# Design review: a nanobody against a Photobacterium cytoplasmic protein

The target was a cytoplasmic protein from Photobacterium.

Target sequence: MWTVDQLVEILSKNDQWKIEQTDQTIIIRNQDGVSAYLAIAGEQILVEAPLFPMAMVADIAKLNDMILRTHEMFPLTNISIHTVDGDDYYIAFGSLSSQSKQESIVIEVATLFVNVEGFLDMYQSLLIEA

Starting nanobody, numbered sequentially: EVQLLESGGGEVQPGGSLRLSCAASGFHLRLFYMSWYRQAPGKQREWVSEIFWRIYIKYAESVKGRFTISRDNAKNTLYLQMSSLRAEDTAVYYCAKKEVVYPDGYLYHWGQGTLVTVKP

The predicted pose of the binder on its target:
């Protein structure tokens, strides 16, 4: 339903964000300088933001268990692991139907940005011993 | 639009102290992996210290106990407090912001550097 050009137009209406496009990926940068990466993947719109690398984590098994038990407390956003240039990263992500209303797409992106900080606060004690 | 501007370098005697500052603009530094690096003449740039979010702080072994990284989020400024300085600490010190360019890799943003000279 939506094209990349249409999504750029929709997202650009929010004057709090800078929008860039590289090939089929839309880069959304908020006023804090945080980037989210949005793409159409078949029947879904996927929006992703890197959180922290696995190498920063003191106890991976404990963190993964905590994430699986707690990430649903954050509305509209989930956590997965993905590879960035050979490094595993924890990634905040949201998934929408490619036929979603434009308002829902804007809400998803805005909520993702809020949840990035929430995830960092929730899991920071497991990143490294102070 | 990302800019990092280091200051506070200078000449100091062995055992002395300096505080380096890195004024950041174009982003809020509290949300990013921020680091200090240094480069002595004829050497490769080496990592000194890093800070992420609220509690993640690490130091290179050669500076642990002598250097303290900190930040002031209200001033959007990163600091490196250096004490018990030694001749081997002589270098140009750089502030760095590491940005993840998902999914492909990393982009480092560097300041111009500030020179620290520890006189023999």
């Amino acid at each position: 339903m939506w094209t990349v050009d249409q999504l750029v137009e929709i997202l650009s209406k929010n004057d709090q964000w800078k929008i860039e496009q590289t090939d089929q990926t839309i880069i959304i940068r908020n006023q804090d300088g945080v980037s989210a990466y949005l793409a159409i993947a078949g029947e879904q719109i996927l929006v992703e933001a890197p959180l922290f690398p696995m190498a920063m984590v003191a106890d991976i098994a404990k963190l993964n268990d905590m994430i699986l038990r707690t990430h649903e407390m954050f509305p509209l956003t989930n956590i997965s692991i993905h590879t960035v240039d050979g490094d595993d990263y924890y990634i905040a992500f949201g998934s929408l139907s490619s036929q979603s209303k434009q308002e829902s797409i804007v809400i998803e992106v805005a909520t993702l940005f809020v949840n990035v900080e929430g995830f960092l606060d929730m899991y920071q004690s497991l990143l490294i011993e102070a | 639009e990302v800019q990092l501007l280091e200051s506070g370098g200078g000449e100091v005697q062995p055992g002395g102290s300096l505080r380096l500052s890195c004024a950041a603009s174009g982003f809020h530094l509290r949300l990013f992996y921020m680091s200090w690096y240094r480069q002595a003449p004829g050497k490769q740039r080496e990592w000194v210290s890093e800070i992420f979010w609220r509690i993640y702080i690490k130091y290179a072994e050669s500076v642990k106990g002598r250097f303290t990284i900190s930040r002031d989020n209200a001033k959007n400024t990163l600091y490196l407090q250096m004490s018990s300085l030694r001749a081997e600490d002589t270098a140009v010190y750089y502030c760095a912001k590491k940005e993840v360019v998902y999914p492909d890799g990393y982009l480092y943003h560097w300041g111009q550097g500030t020179l620290v000279t520890v006189k023999p």

Every structure and binding outcome described here was computed rather than measured.

## CDR2 and CDR3

Step 1 made W53L+V100Y in the starting binder, whose placement on the target was too uncertain to assign contacts. With these swaps, the predicted association seemed to hold. The placement remained unresolved, and the start stayed the incumbent.

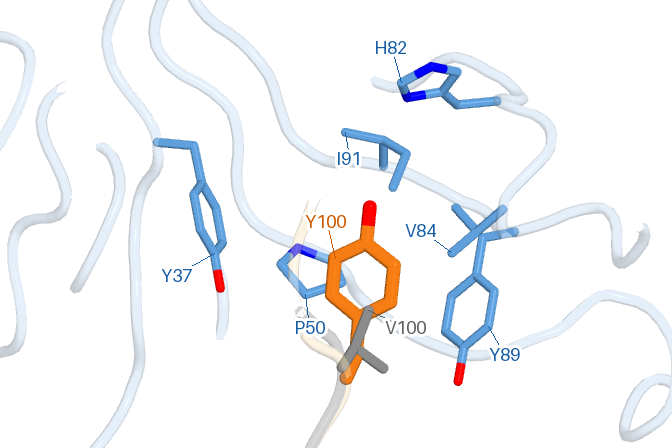
V100Y near target Y37, P50 and Y89, with the old side chain gray, the new one orange and target residues blue. Dashes in these pictures mark polar contacts in a single prediction; the text goes by what most predictions agree on, which may be fewer bonds.

Step 2 made R54D in CDR2, where the arginine had no assignable partners. For R54D, the model expected binding to rise, and this variant became the incumbent. The binder now had a defined position, with D54 packing against and hydrogen-bonding to target Q124. That bond may have helped, but simple charge attraction was an unlikely explanation, since target D121 lay close by.

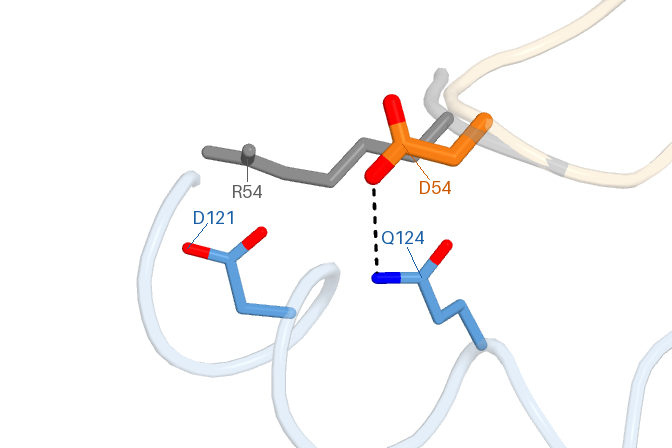
R54D beside target D121 and Q124.

Step 3 made P103R in CDR3, where the proline grazed target V84 and D85. The substitution was predicted to be neutral for affinity and was not kept. R103 formed a salt bridge with target E48 and a hydrogen bond with target H82. However, binder Y102 lost its hydrogen bond to E48 and its packing against target P50 and V84, so gains and losses probably cancelled.

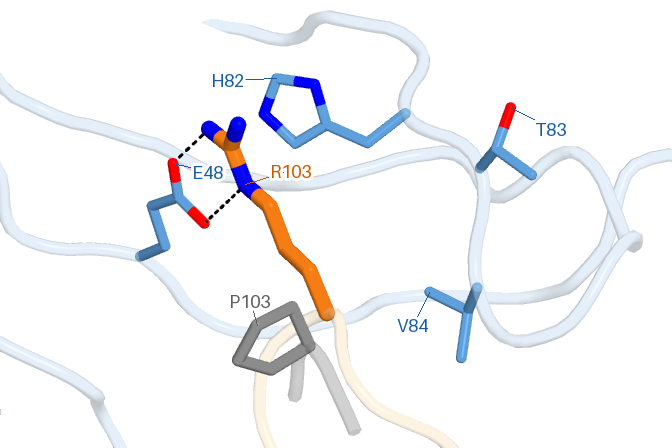
P103R with target E48, H82 and V84.

## CDR1 and the neighbouring loops

Step 4 made F32W in CDR1, where the phenylalanine rested on target G33 and V34. Modelled with the target, the variant was seemingly a far weaker binder. It could not be placed reliably, perhaps because the larger indole did not fit so near the target backbone.

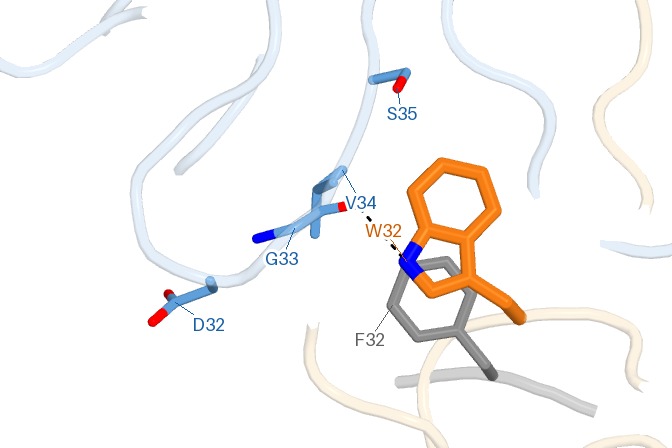
F32W against target G33 and V34.

Step 5 made I55H+P103V. Binder I55 had lain against target Q124 and S125, while P103 skimmed target V84 and D85. As for this pair, the binder ended up with far worse predicted binding and no settled orientation. Either a more polar residue at 55 or the loss of proline's rigidity could have been responsible.

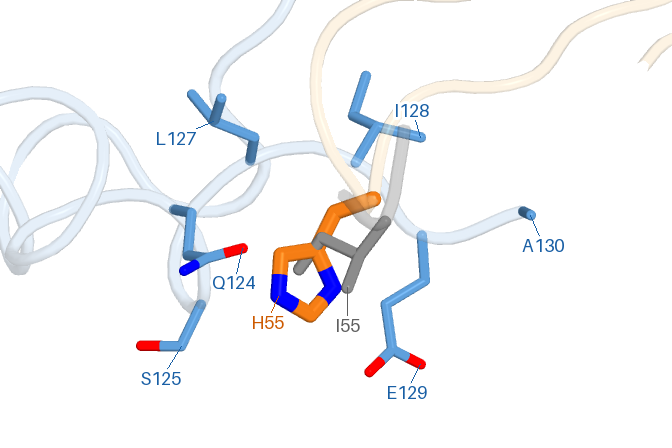
I55H near target Q124, S125 and I128.

Step 6 made L31R, replacing a leucine nestled against target D32, V34 and E117. Introducing it sharply lowered the computed affinity and left the complex ill defined. Despite the two nearby acids, the site apparently preferred a compact nonpolar side chain to a long cation.

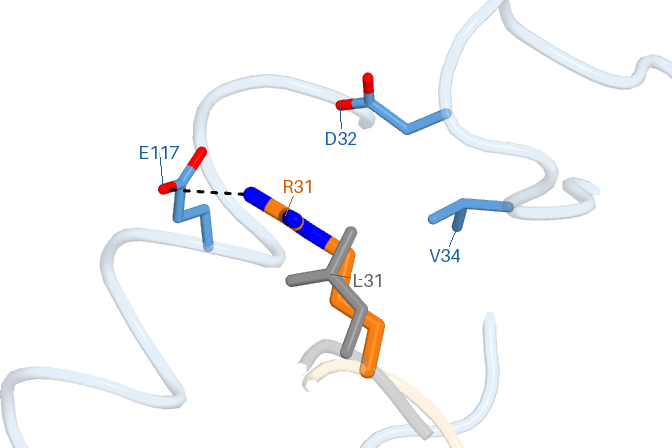
L31R among target D32, V34 and E117.

Step 7 made R30K+D104M. Binder R30 had formed a salt bridge with target D121, and binder D104 had brushed target D85. With these swaps, the modelled association seemed to deteriorate greatly, and no dependable arrangement emerged. Lysine may have failed to reproduce arginine's reach and bonding geometry, although D104M could also have been the cause.

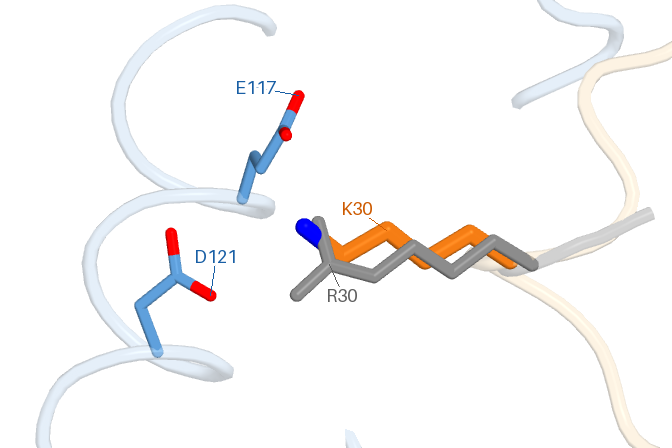
R30K with target E117 and D121.

Step 8 made L31N+W53L. Binder L31 had contacted target D32, V34 and E117, while binder W53 covered target E117, L120, D121 and Q124 and hydrogen-bonded to D121. For this pair, the model expected binding to fall. N31 still met target V34 and hydrogen-bonded to E117, L53 touched only L120, and binder R30 gained a salt bridge with E117. The new polar contacts apparently did not repay the lost packing.

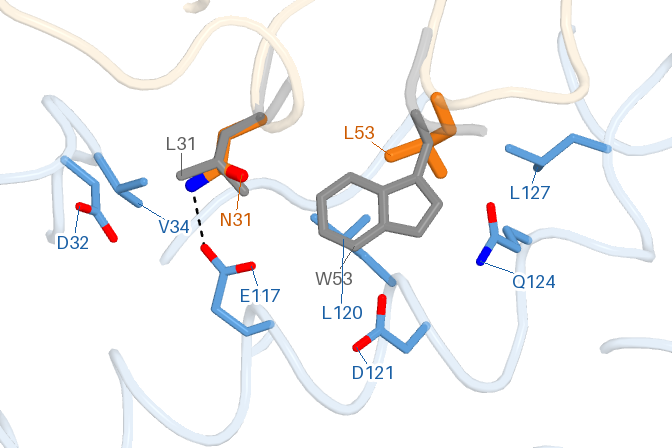
L31N+W53L with target V34, E117, L120 and D121.

## CDR3 on the target's strands

Step 9 made V101W+G105N. Binder V101 had only glancing contact with target Y37, as did binder G105 with target V84 and D85. The double substitution was predicted to reduce affinity severely, and the binder's position became uncertain. Such light contacts did not explain the loss; the loop may have needed glycine's flexibility or lacked room for tryptophan.

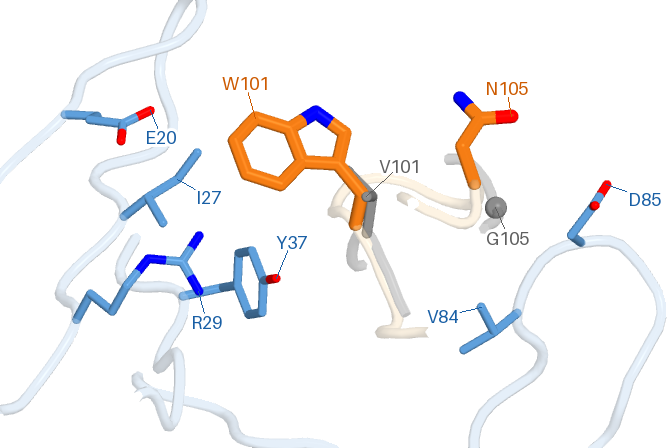
V101W+G105N near target R29, Y37, V84 and D85.

Step 10 made Y106H. The tyrosine had leaned on target V84 and Y89 and hydrogen-bonded to target D87 and Y89. The modelled variant appeared to be a much weaker binder, without a trustworthy placement. Histidine was probably too short to supply both the packing and the hydrogen bonds.

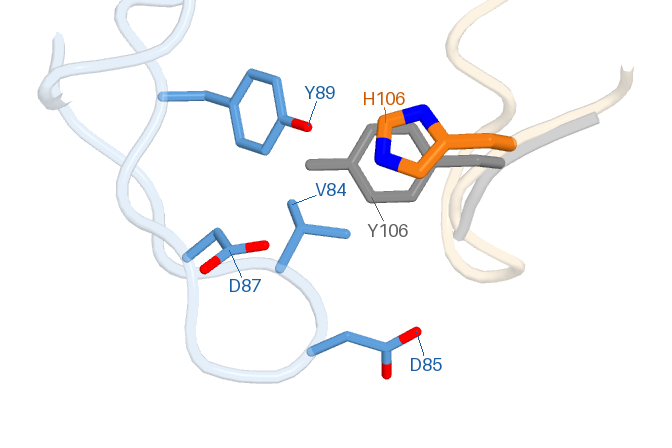
Y106H with target V84, D87 and Y89.

Step 11 made I55R+Y102F. Binder I55 had touched target Q124 and S125; binder Y102 had sat among target Y37, E48, P50, H82, V84 and I91, hydrogen-bonding to E48. As for these swaps, predicted binding ended up far worse, with no clear docking arrangement. Losing the tyrosine hydroxyl was a plausible cause, but its effect could not be separated from that of I55R.

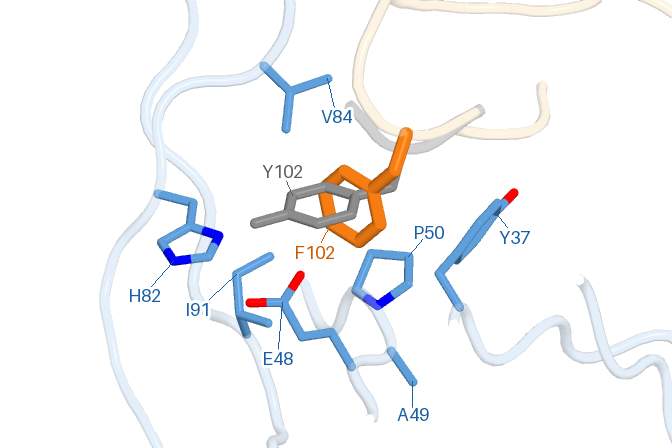
Y102F among target Y37, E48, P50 and H82.

## Nonpolar contacts on the helices and strands

Step 12 made L31N+F52Y. Binder L31 had met target D32, V34 and E117, and binder F52 had pressed against the target's own F52, M56, L120 and L127. Introducing the pair greatly lowered the expected affinity, and the interface could no longer be assigned. Adding polarity at two packing positions together may have been too costly.

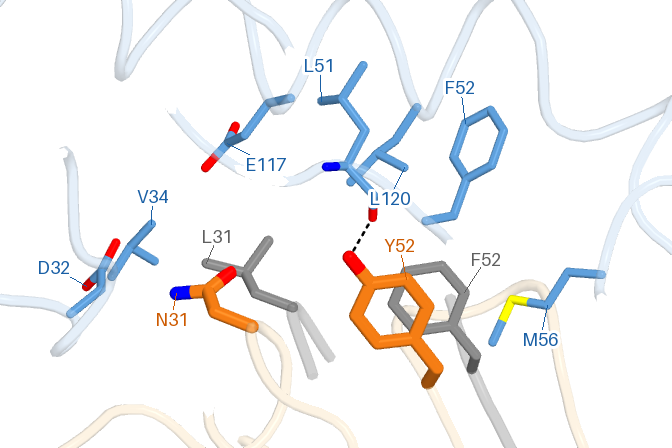
L31N+F52Y with target V34, E117, M56 and L120.

Step 13 made V100M. The valine had fitted against target P50, V84 and Y89, with a backbone hydrogen bond to target Y37. With V100M, the computed association seemed to deteriorate markedly, leaving no well-supported complex. The site probably suited a short, branched side chain better than a long, flexible one.

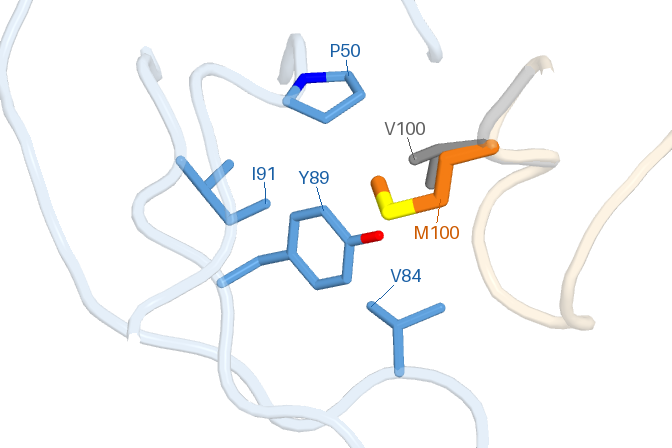
V100M beside target P50, V84 and Y89.

Step 14 made W53L alone, removing the tryptophan that spanned target E117, L120, D121 and Q124. For this swap, the model expected binding to rise, and W53L joined R54D in the incumbent. L53 lay against target L120 and Q124, and binder R30 gained a salt bridge with target E117. Binder L31 and F52 lost packing with target V34 and F52 respectively, and binder Y106 lost its hydrogen bond to target Y89. The smaller side chain may have given R30 room to reach both acids. By comparison, L31N appeared to be the liability in step 8.

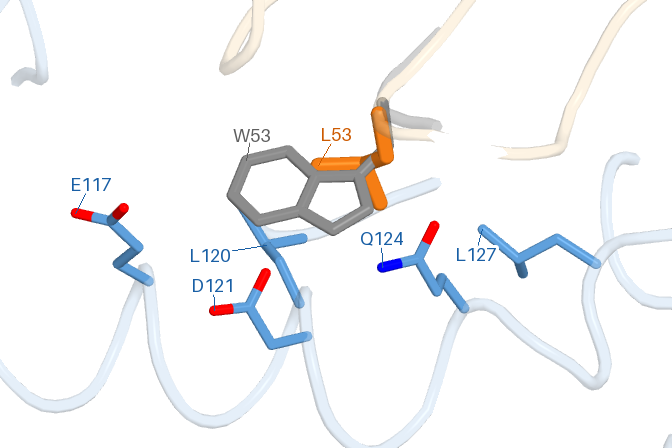
W53L with target E117, L120, D121 and Q124.

## Around target D32 and M56

Step 15 made H28T+Y33V in CDR1. Binder H28 had rested against target D32, sharing a backbone-to-backbone hydrogen bond, and binder Y33 had packed against target M56. The double substitution was predicted to enhance affinity greatly, and both swaps entered the incumbent. T28 kept the histidine's contacts and added a hydrogen bond to D32, while V33 only just reached M56. The added bond or reduced crowding near M56 could have explained the gain, but neither swap was tested alone.

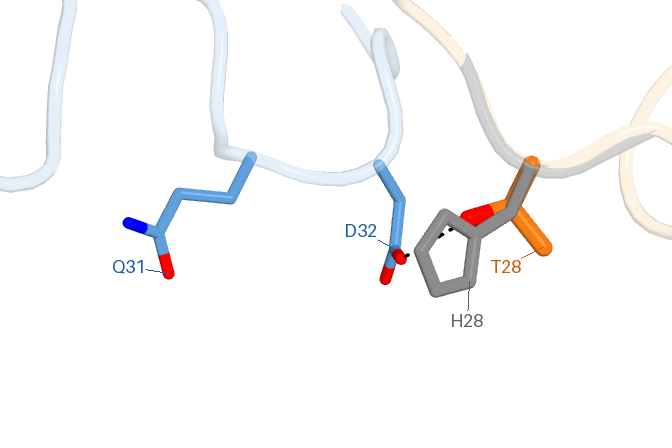
H28T beside target Q31 and D32.

Step 16 made F52Y, where the binder's phenylalanine now touched target M56 and L127. Modelled in the complex, the variant was seemingly no different as a binder, and the incumbent stood. Y52 kept both contacts and hydrogen-bonded to the backbone of target L51, while binder P103 gained a backbone hydrogen bond with target D85. The cost of desolvating the hydroxyl may have offset these gains. The loss in step 12 therefore probably depended on L31N or on the earlier background.

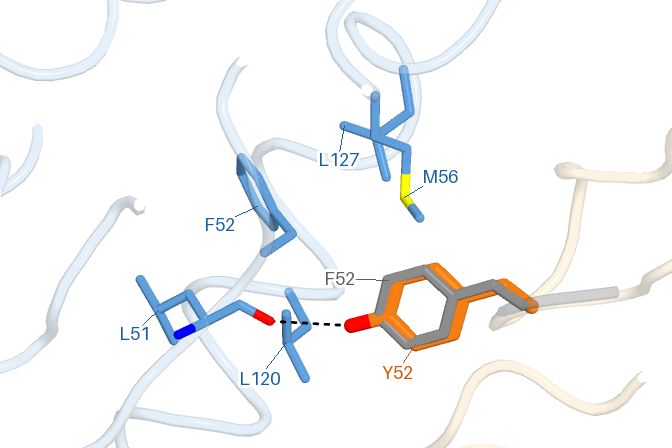
F52Y near target L51, M56 and L127.

## The whole interface

The best design carried H28T+Y33V+W53L+R54D. It had a confidently modelled interface and ranked far above the start in predicted binding.

Its sequence: EVQLLESGGGEVQPGGSLRLSCAASGFTLRLFVMSWYRQAPGKQREWVSEIFLDIYIKYAESVKGRFTISRDNAKNTLYLQMSSLRAEDTAVYYCAKKEVVYPDGYLYHWGQGTLVTVKP

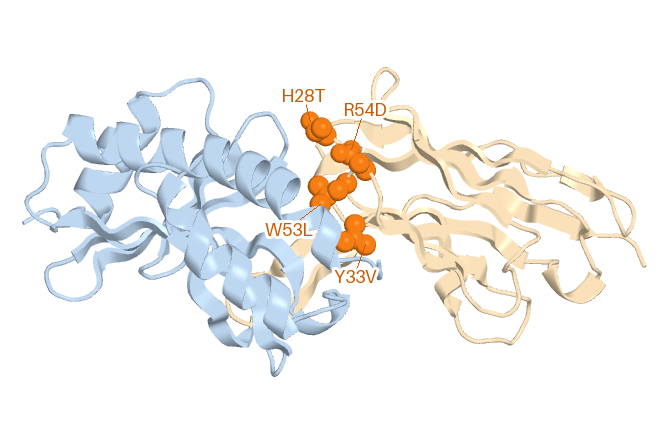
The whole complex, with the target pale blue, the binder pale orange and side chains that differ from the start as orange spheres.

In CDR1, the predictions favored T28 hydrogen-bonding to target D32, tested together with a small V33. They also favored R30 bridging target E117 and D121, and nonpolar L31 and F32 against target residues 32 to 34. In CDR2, they favored phenylalanine or tyrosine at 52 against target M56 and L127, leucine over tryptophan at 53, and aspartate over arginine at 54, bonded to target Q124. Binder I55 and Y56 extended this packing to target I128.

In CDR3, the favored arrangement had a compact V100 against target P50 and Y89, tyrosines at 102 and 106 hydrogen-bonding to target E48 and D87, and E99 paired with target R29.

The predictions argued against arginine or asparagine at binder position 31, tryptophan at 32, methionine at 100 and histidine at 106. Swaps at 30, 55, 101, 102, 104 and 105 fared badly but were tried only in pairs, so their individual costs remained uncertain. Extra polar contacts at 52 or 103 brought no predicted gain.